# Shaping a helical minibinder against a T9SS sorting domain protein

The target is a T9SS type A sorting domain-containing protein from Flavobacterium, and the sequence used here may be just one domain of it.

Target sequence: HPEYVGIIWNSFLSNDSFELENTISIYPNPTINNEVYVSTATELKSIVLYNINGQIIQEIKNPSKVNDVYKVSDLPKGFYLMQLATENASTTKKIIVN

The binder is a minibinder of 83 residues, starting from: SEELEALEASEEEEEALMLMQMVRRMIRRLKERKGVDPVKVLEGLANMVREEIKESPSLSGRLEALLAEIEREKEAYEAAEAQ

This is the structural model for those sequences.
């Protein structure tokens, strides 16, 4: 019966991606200091930032965290989509840099 | 405070429209990108759009259409990967 629960979650909700999303906090957002912090106990395999044209402005493979916090710096003013990924899941968050 | 609520709703709508444009541009550029897993990118976009649907009820129809587009693109990549 537990295997049916996993199938049901995948059918209606992207279960692995919802679990990843629930573990992540990003702050400050909006940011005025050209940086954000990603707080999570989950080990991320990548952090990718996209600008409004869909171009990658930063790609951090196998990022390092300190006390469950990843620091993302050097963010120009603007709107971005930040993709946070593990080996098997991904979530994307809107980032505003003032 | 009716005016303040209207201003907040307008700001949320503008952010949702900006997000929709960014998502569509990312989908178009995804086929040009190398070294990424397109299914994971599209999964992240879909989750973000689902969140936006909850936050922007006035645009939910357009956001649902965008979500359907993302899911179709994801299915196409999954079918290609099965080869």
């Amino acid at each position: 019966h537990p295997e049916y629960v996993g199938i049901i979650w995948n059918s209606f909700l992207s279960n692995d991606s919802f679990e990843l999303e629930n573990t992540i906090s990003i702050y400050p957002n909006p940011t005025i200091n050209n940086e954000v912090y990603v707080s999570t106990a989950t080990e991320l395999k990548s952090i990718v930032l996209y600008n409004i044209n869909g171009q990658i402005i930063q790609e951090i493979k196998n990022p390092s965290k300190v006390n469950d916090v990843y620091k993302v710096s050097d963010l120009p003013k603007g709107f971005y989509l930040m993709q946070l990924a593990t080996e098997n899941a991904s979530t994307t968050k809107k980032i505003i840099v003032n | 405070s009716e005016e303040l609520e209207a201003l907040e709703a307008s700001e949320e709508e503008e952010e949702a429209l900006m997000l929709m444009q960014m998502v569509r541009r990312m989908i178009r550029r995804l086929k040009e990108r190398k070294g990424v897993d397109p299914v994971k990118v599209l999964e992240g976009l879909a989750n973000m759009v689902r969140e936006e649907i909850k936050e922007s009820p006035s645009l939910s129809g357009r956001l649902e259409a965008l979500l359907a587009e993302i899911e179709r693109e994801k299915e196409a990549y999954e079918a290609a990967e099965a080869q």

The site is built mostly from strands and loops. Target Tyr50, Phe79 and Leu81 offer hydrophobic surface beside a loop running from Asn51 to Ile56, while the stretch from Ala85 to Lys94 is more polar. The binder meets this surface with its first two helices and the loop between them.

All structures and binding effects described here are predicted by computation, not measured. Each variant makes one replacement in the current lead, the best design so far, and is compared with it.

## Met18 to Thr

Replacing binder Met18 with Thr leaves predicted affinity about the same. Methionine in helix 1 rests against target Phe79, and the shorter threonine still reaches that ring, which suggests that the contact does not need a long side chain. The starting design remains the current lead.

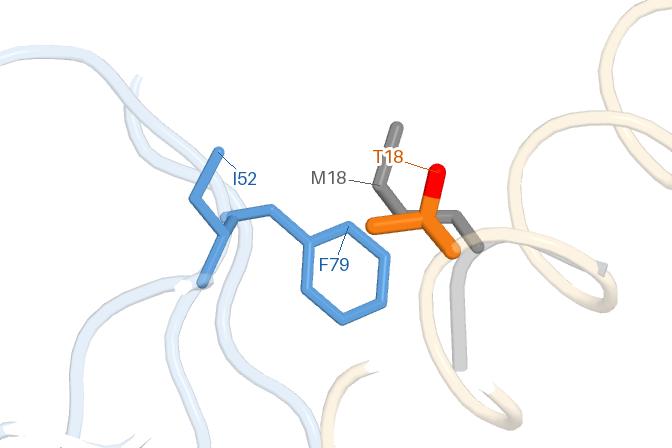
Binder Met18 to Thr beside target Ile52 and Phe79, with the old side chain gray, the new one orange and target residues blue. Only one of the repeated predictions is pictured each time, with dashes for its possible hydrogen bonds; the text counts only contacts that most of the models share.

## Arg29 to Leu

Predicted affinity decreases when binder Arg29 becomes Leu, so arginine stays. From helix 1, it donates a hydrogen bond to the backbone of target Asn53 and lies against Gly54. A leucine side chain cannot make that bond, a plausible cause of the loss, although the variant has no reliable bound model to inspect.

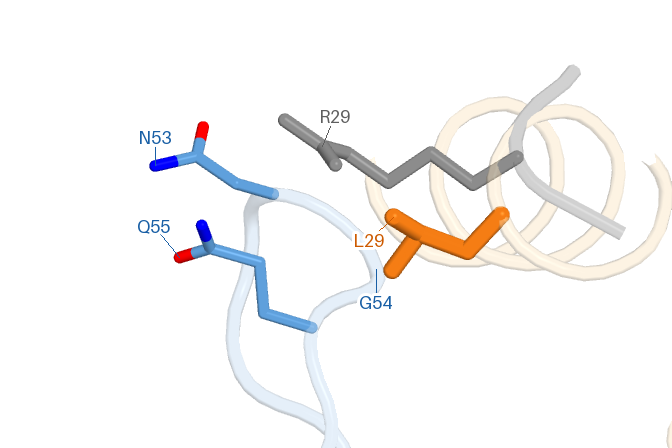
Binder Arg29 to Leu, overlaid on the earlier design's pose, near target Asn53, Gly54 and Gln55.

## Gly44 to Gln

Changing binder Gly44 to Gln decreases predicted affinity and is not kept. This helix 2 glycine only grazes target Ser90, Thr91 and Thr92. The variant cannot be placed with confidence, but a side chain here may hold the helix away from the strand.

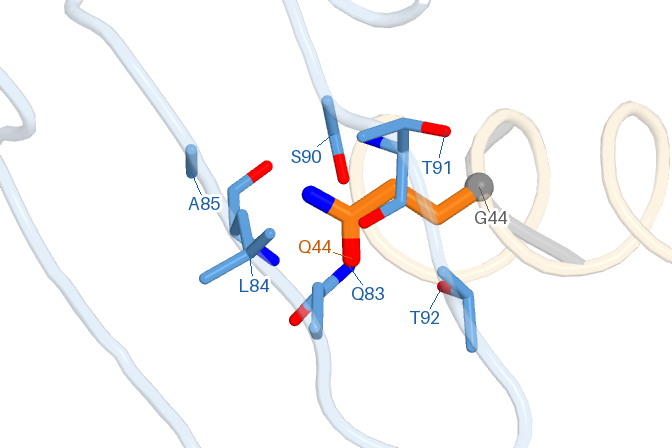
Binder Gly44 to Gln, overlaid on the earlier design's pose, with target Gln83 through Ala85 and Ser90 through Thr92.

## Arg33 to Asn

With binder Arg33 changed to Asn, predicted affinity decreases. Arginine reaches out from the binder's loop to hydrogen bond with target Tyr50 and lean on both Tyr50 and Ile56. Asparagine is polar too, but probably too short to do the same; its binding geometry is uncertain. Arg33 is retained.

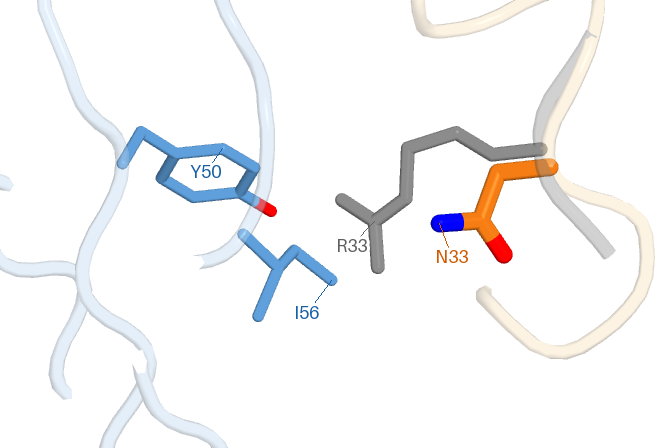
Binder Arg33 to Asn, overlaid on the earlier design's pose, beside target Tyr50 and Ile56.

## Arg33 to Phe

Binder Arg33 to Phe also decreases predicted affinity and is set aside. A ring could in principle cover target Tyr50 and Ile56, but it cannot supply arginine's hydrogen bond. No dependable pose emerges, so we can only infer that this position needs reach and a polar tip together.

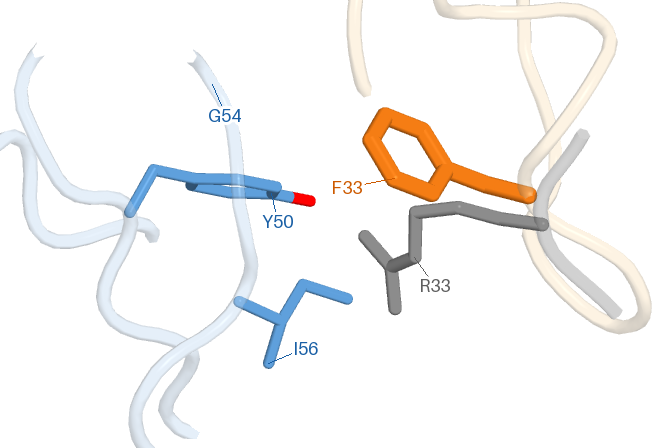
Binder Arg33 to Phe with target Tyr50, Gly54 and Ile56.

## Met26 to Ile

Binder Met26 to Ile greatly increases predicted affinity, and this variant becomes the current lead. Methionine in helix 1 touches target Tyr50 and Leu81; isoleucine keeps Tyr50 and meets Gly54 in place of Leu81. Some contacts disappear elsewhere, including a hydrogen bond from binder Arg25 to target Asn53, so the gain is not simply a matter of added interactions. A compact, branched side chain may fit better against the target loop, and it has less flexibility to lose on binding.

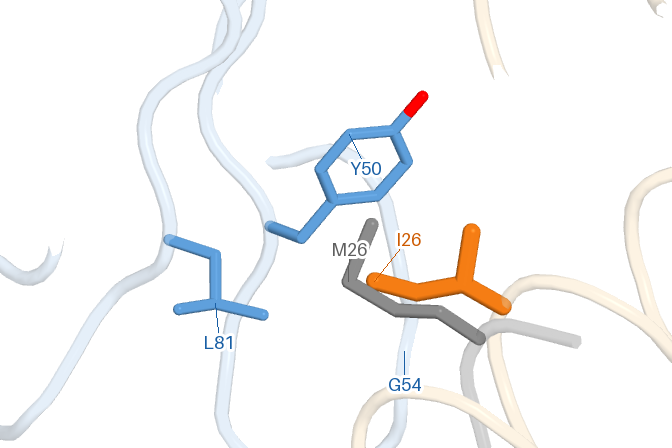
Binder Met26 to Ile among target Tyr50, Gly54 and Leu81.

## Ile26 to Trp

Predicted affinity decreases sharply on changing binder Ile26 to Trp. The space that isoleucine occupies against target Tyr50 and Gly54 is probably too small for an indole ring, though the variant's placement is too uncertain to confirm crowding. Isoleucine is carried forward.

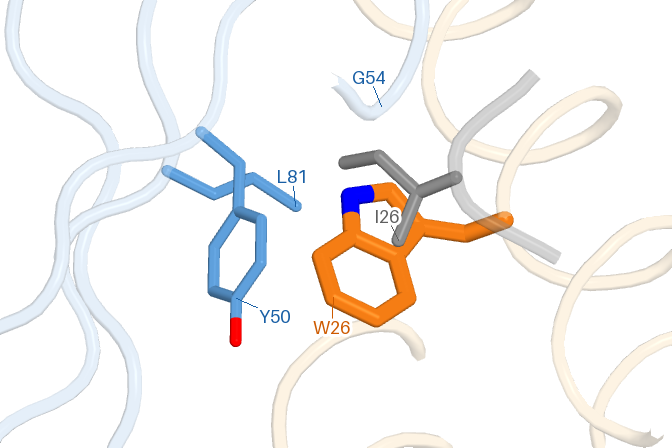
Binder Ile26 to Trp among target Tyr50, Gly54 and Leu81.

## Leu19 to Phe

Replacing binder Leu19 with Phe brings a large decrease in predicted affinity, and leucine stays. Both side chains reach from helix 1 to target Leu81 and Lys94, so the local contacts do not explain it. The differences lie on helix 2: binder Val41 and Met48 gain packing, while the hydrogen bonds from binder Gly44 to target Thr92 and from binder Asn47 to target Ser90 are lost. The larger ring may alter how the pair of helices sits.

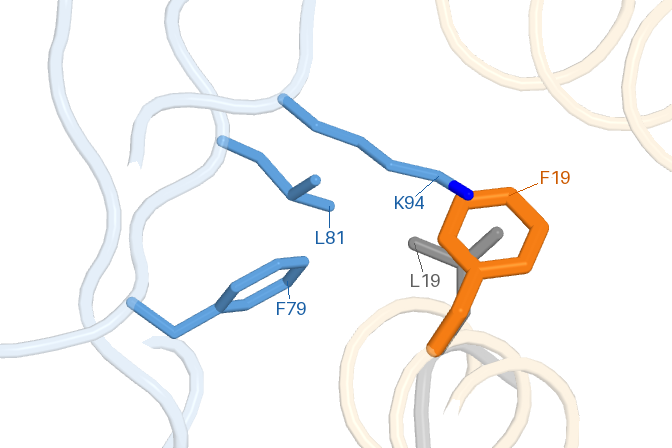
Binder Leu19 to Phe near target Phe79, Leu81 and Lys94.

## Arg25 to Ser

Predicted affinity is essentially unchanged by binder Arg25 to Ser, and the current lead stands. This helix 1 arginine hydrogen bonds to the backbone of target Ile52 and rests on Asn53, whereas serine only brushes Asn53 and Gly54. The bond apparently adds little, perhaps because water can satisfy the same groups.

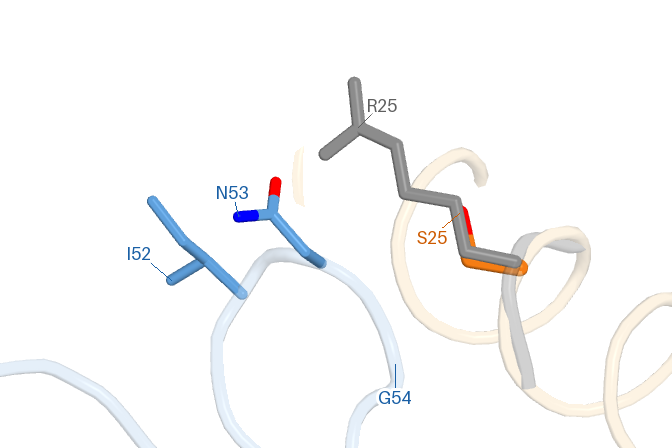
Binder Arg25 to Ser beside target Ile52, Asn53 and Gly54.

## Met22 to Trp

Binder Met22 to Trp strongly decreases predicted affinity and is dropped. Methionine in helix 1 nestles among target Ile52, Phe79, Tyr80 and Leu81. Tryptophan keeps these neighbours and adds target Asn51, including a hydrogen bond to its backbone, but binder Arg33 loses its bond to target Tyr50. Accommodating the rigid ring may cost more than the new contacts return.

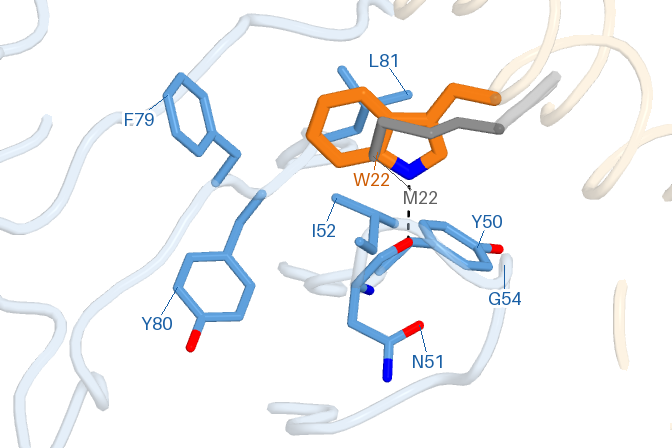
Binder Met22 to Trp with target residues including Asn51, Ile52, Phe79, Tyr80 and Leu81.

## Met22 to Phe

A large decrease in predicted affinity also follows binder Met22 to Phe, this time without a trustworthy bound structure. Since both aromatic replacements fare poorly, the hollow between target Ile52 and Leu81 seems to suit a slender chain that can bend to fit. Methionine remains.

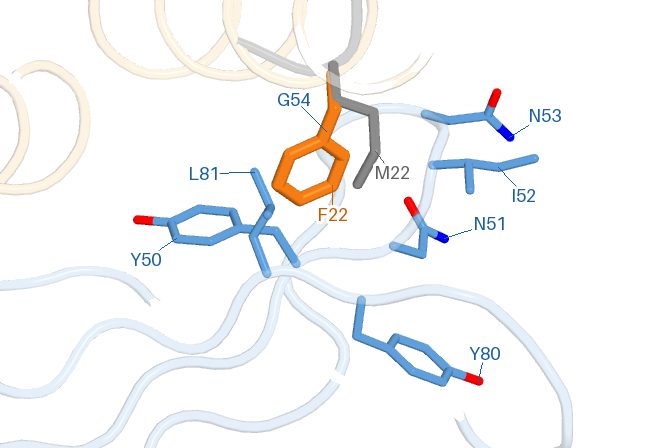
Binder Met22 to Phe, overlaid on the earlier design's pose, with target Tyr50 through Gly54, Tyr80 and Leu81.

## Gly44 to Asn

When binder Gly44 becomes Asn, predicted affinity decreases greatly. In the current lead, the glycine backbone comes close enough to hydrogen bond with target Thr92. The variant's pose is unresolved, but together with the glutamine result it suggests that this close approach leaves little room for a side chain. Glycine is kept.

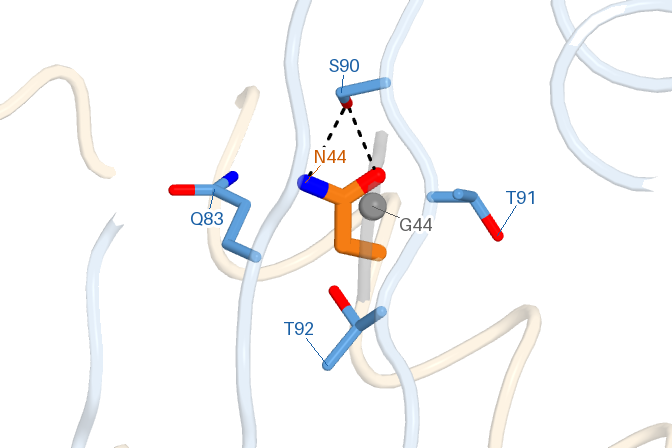
Binder Gly44 to Asn facing target Gln83, Ser90, Thr91 and Thr92.

## Arg29 to Ser

Changing binder Arg29 to Ser decreases predicted affinity, so the current lead holds. Arginine now lies along target Gly54 and Gln55 while bonding to the Asn53 backbone; serine retains only a faint contact with Gly54. As neither leucine nor serine can substitute, length and hydrogen bonding probably both matter.

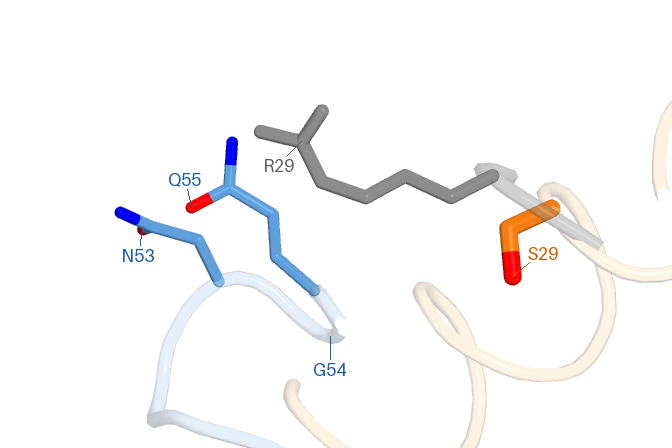
Binder Arg29 to Ser beside target Asn53, Gly54 and Gln55.

## Lys40 to Leu

Predicted affinity increases with binder Lys40 to Leu, which joins Ile26 in the current lead. Lysine in helix 2 hydrogen bonds to the backbones of target Thr86 and Glu87. Leucine gives up those bonds and settles against target Ala85, Asn88, Ala89 and Ser90, keeping its own backbone bond to Ser90. Binder Val41 also gains packing against target Gln83. Covering this turn with a nonpolar group may be worth more than bonds from a charged tip that must shed water to make them.

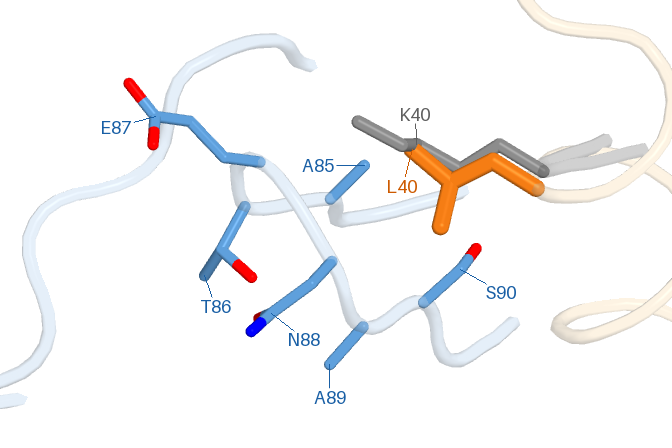
Binder Lys40 to Leu alongside target Ala85 through Ser90.

## Ile26 to Met

Returning binder Ile26 to Met decreases predicted affinity, so isoleucine stays. Here both residues touch target Tyr50 and Gly54, but with methionine, binder Asn47 loses its hydrogen bond to the backbone of target Ser90. The preference for isoleucine thus holds with Leu40 present, and probably reflects shape or rigidity more than which neighbours it touches.

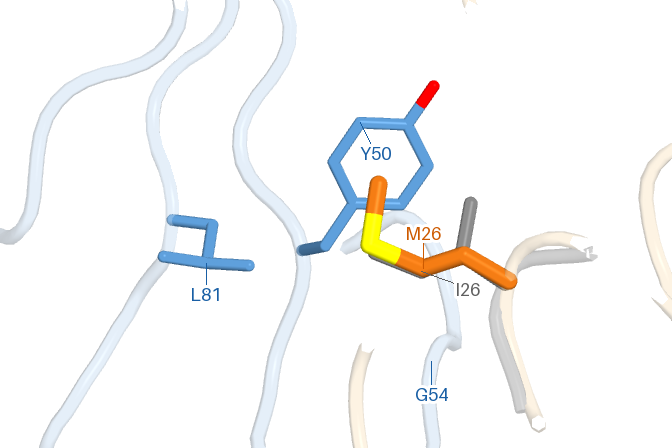
Binder Ile26 to Met among target Tyr50, Gly54 and Leu81.

## Asn47 to His

Binder Asn47 to His makes little difference to predicted affinity and is not adopted. Asparagine in helix 2 bonds to the backbone of target Ser90; histidine instead contacts target Phe18 and Glu21, with a hydrogen bond to Glu21. The exchange appears to be roughly even.

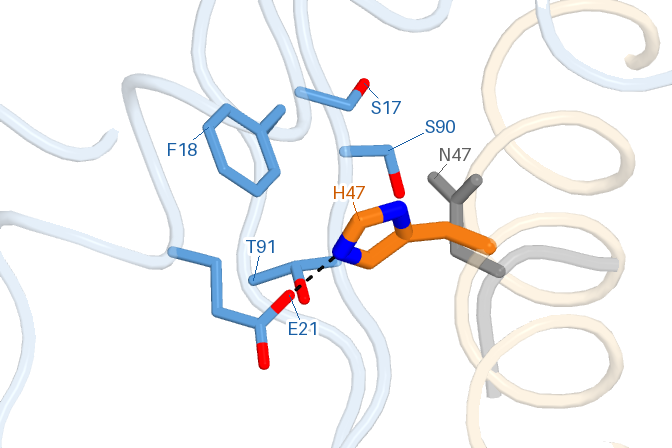
Binder Asn47 to His with target Ser17, Phe18, Glu21, Ser90 and Thr91.

## The final design: Met26 to Ile and Lys40 to Leu

The best design overall carries Met26 to Ile and Lys40 to Leu. Its predicted affinity is far higher than that of the starting design, and its interface is modelled with confidence.

Final sequence: SEELEALEASEEEEEALMLMQMVRRIIRRLKERKGVDPVLVLEGLANMVREEIKESPSLSGRLEALLAEIEREKEAYEAAEAQ

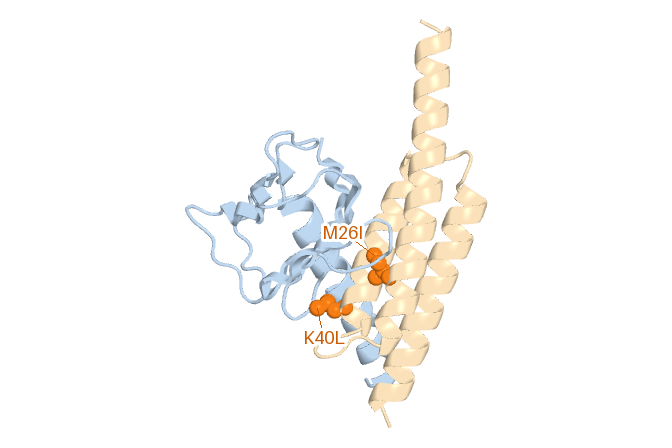
The whole final complex, with the target pale blue, the binder pale orange and the replaced side chains, Ile26 and Leu40, as orange spheres.

## What this target wants from a binder

The predictions favor aliphatic side chains of moderate size on helix 1. Binder Leu19, Met22 and Ile26 cover the surface formed by target Tyr50, Ile52, Phe79 and Leu81, with a flexible chain preferred at 22 and a compact, branched one at 26. Every aromatic replacement tried at these positions greatly decreases predicted affinity, even when it adds contacts.

Beside that patch, they favor long hydrogen bond donors: binder Arg29 for the backbone of target Asn53, and binder Arg33 for target Tyr50 and, in the final model, a salt bridge with target Glu59. Shorter or nonpolar substitutes are best avoided at both.

On helix 2, the predictions favor leucine over lysine at 40, against the target turn from Ala85 to Ser90, and glycine at 44, where both amide side chains tried are disfavored. Binder Met48 also meets target Leu81 and Thr92, and binder Glu15, Glu52 and Glu55 pair with target Lys94, though no variant tests their importance. Binder positions 18, 25 and 47 each tolerate the replacement tried, making them the likeliest places to vary the interface at little predicted cost.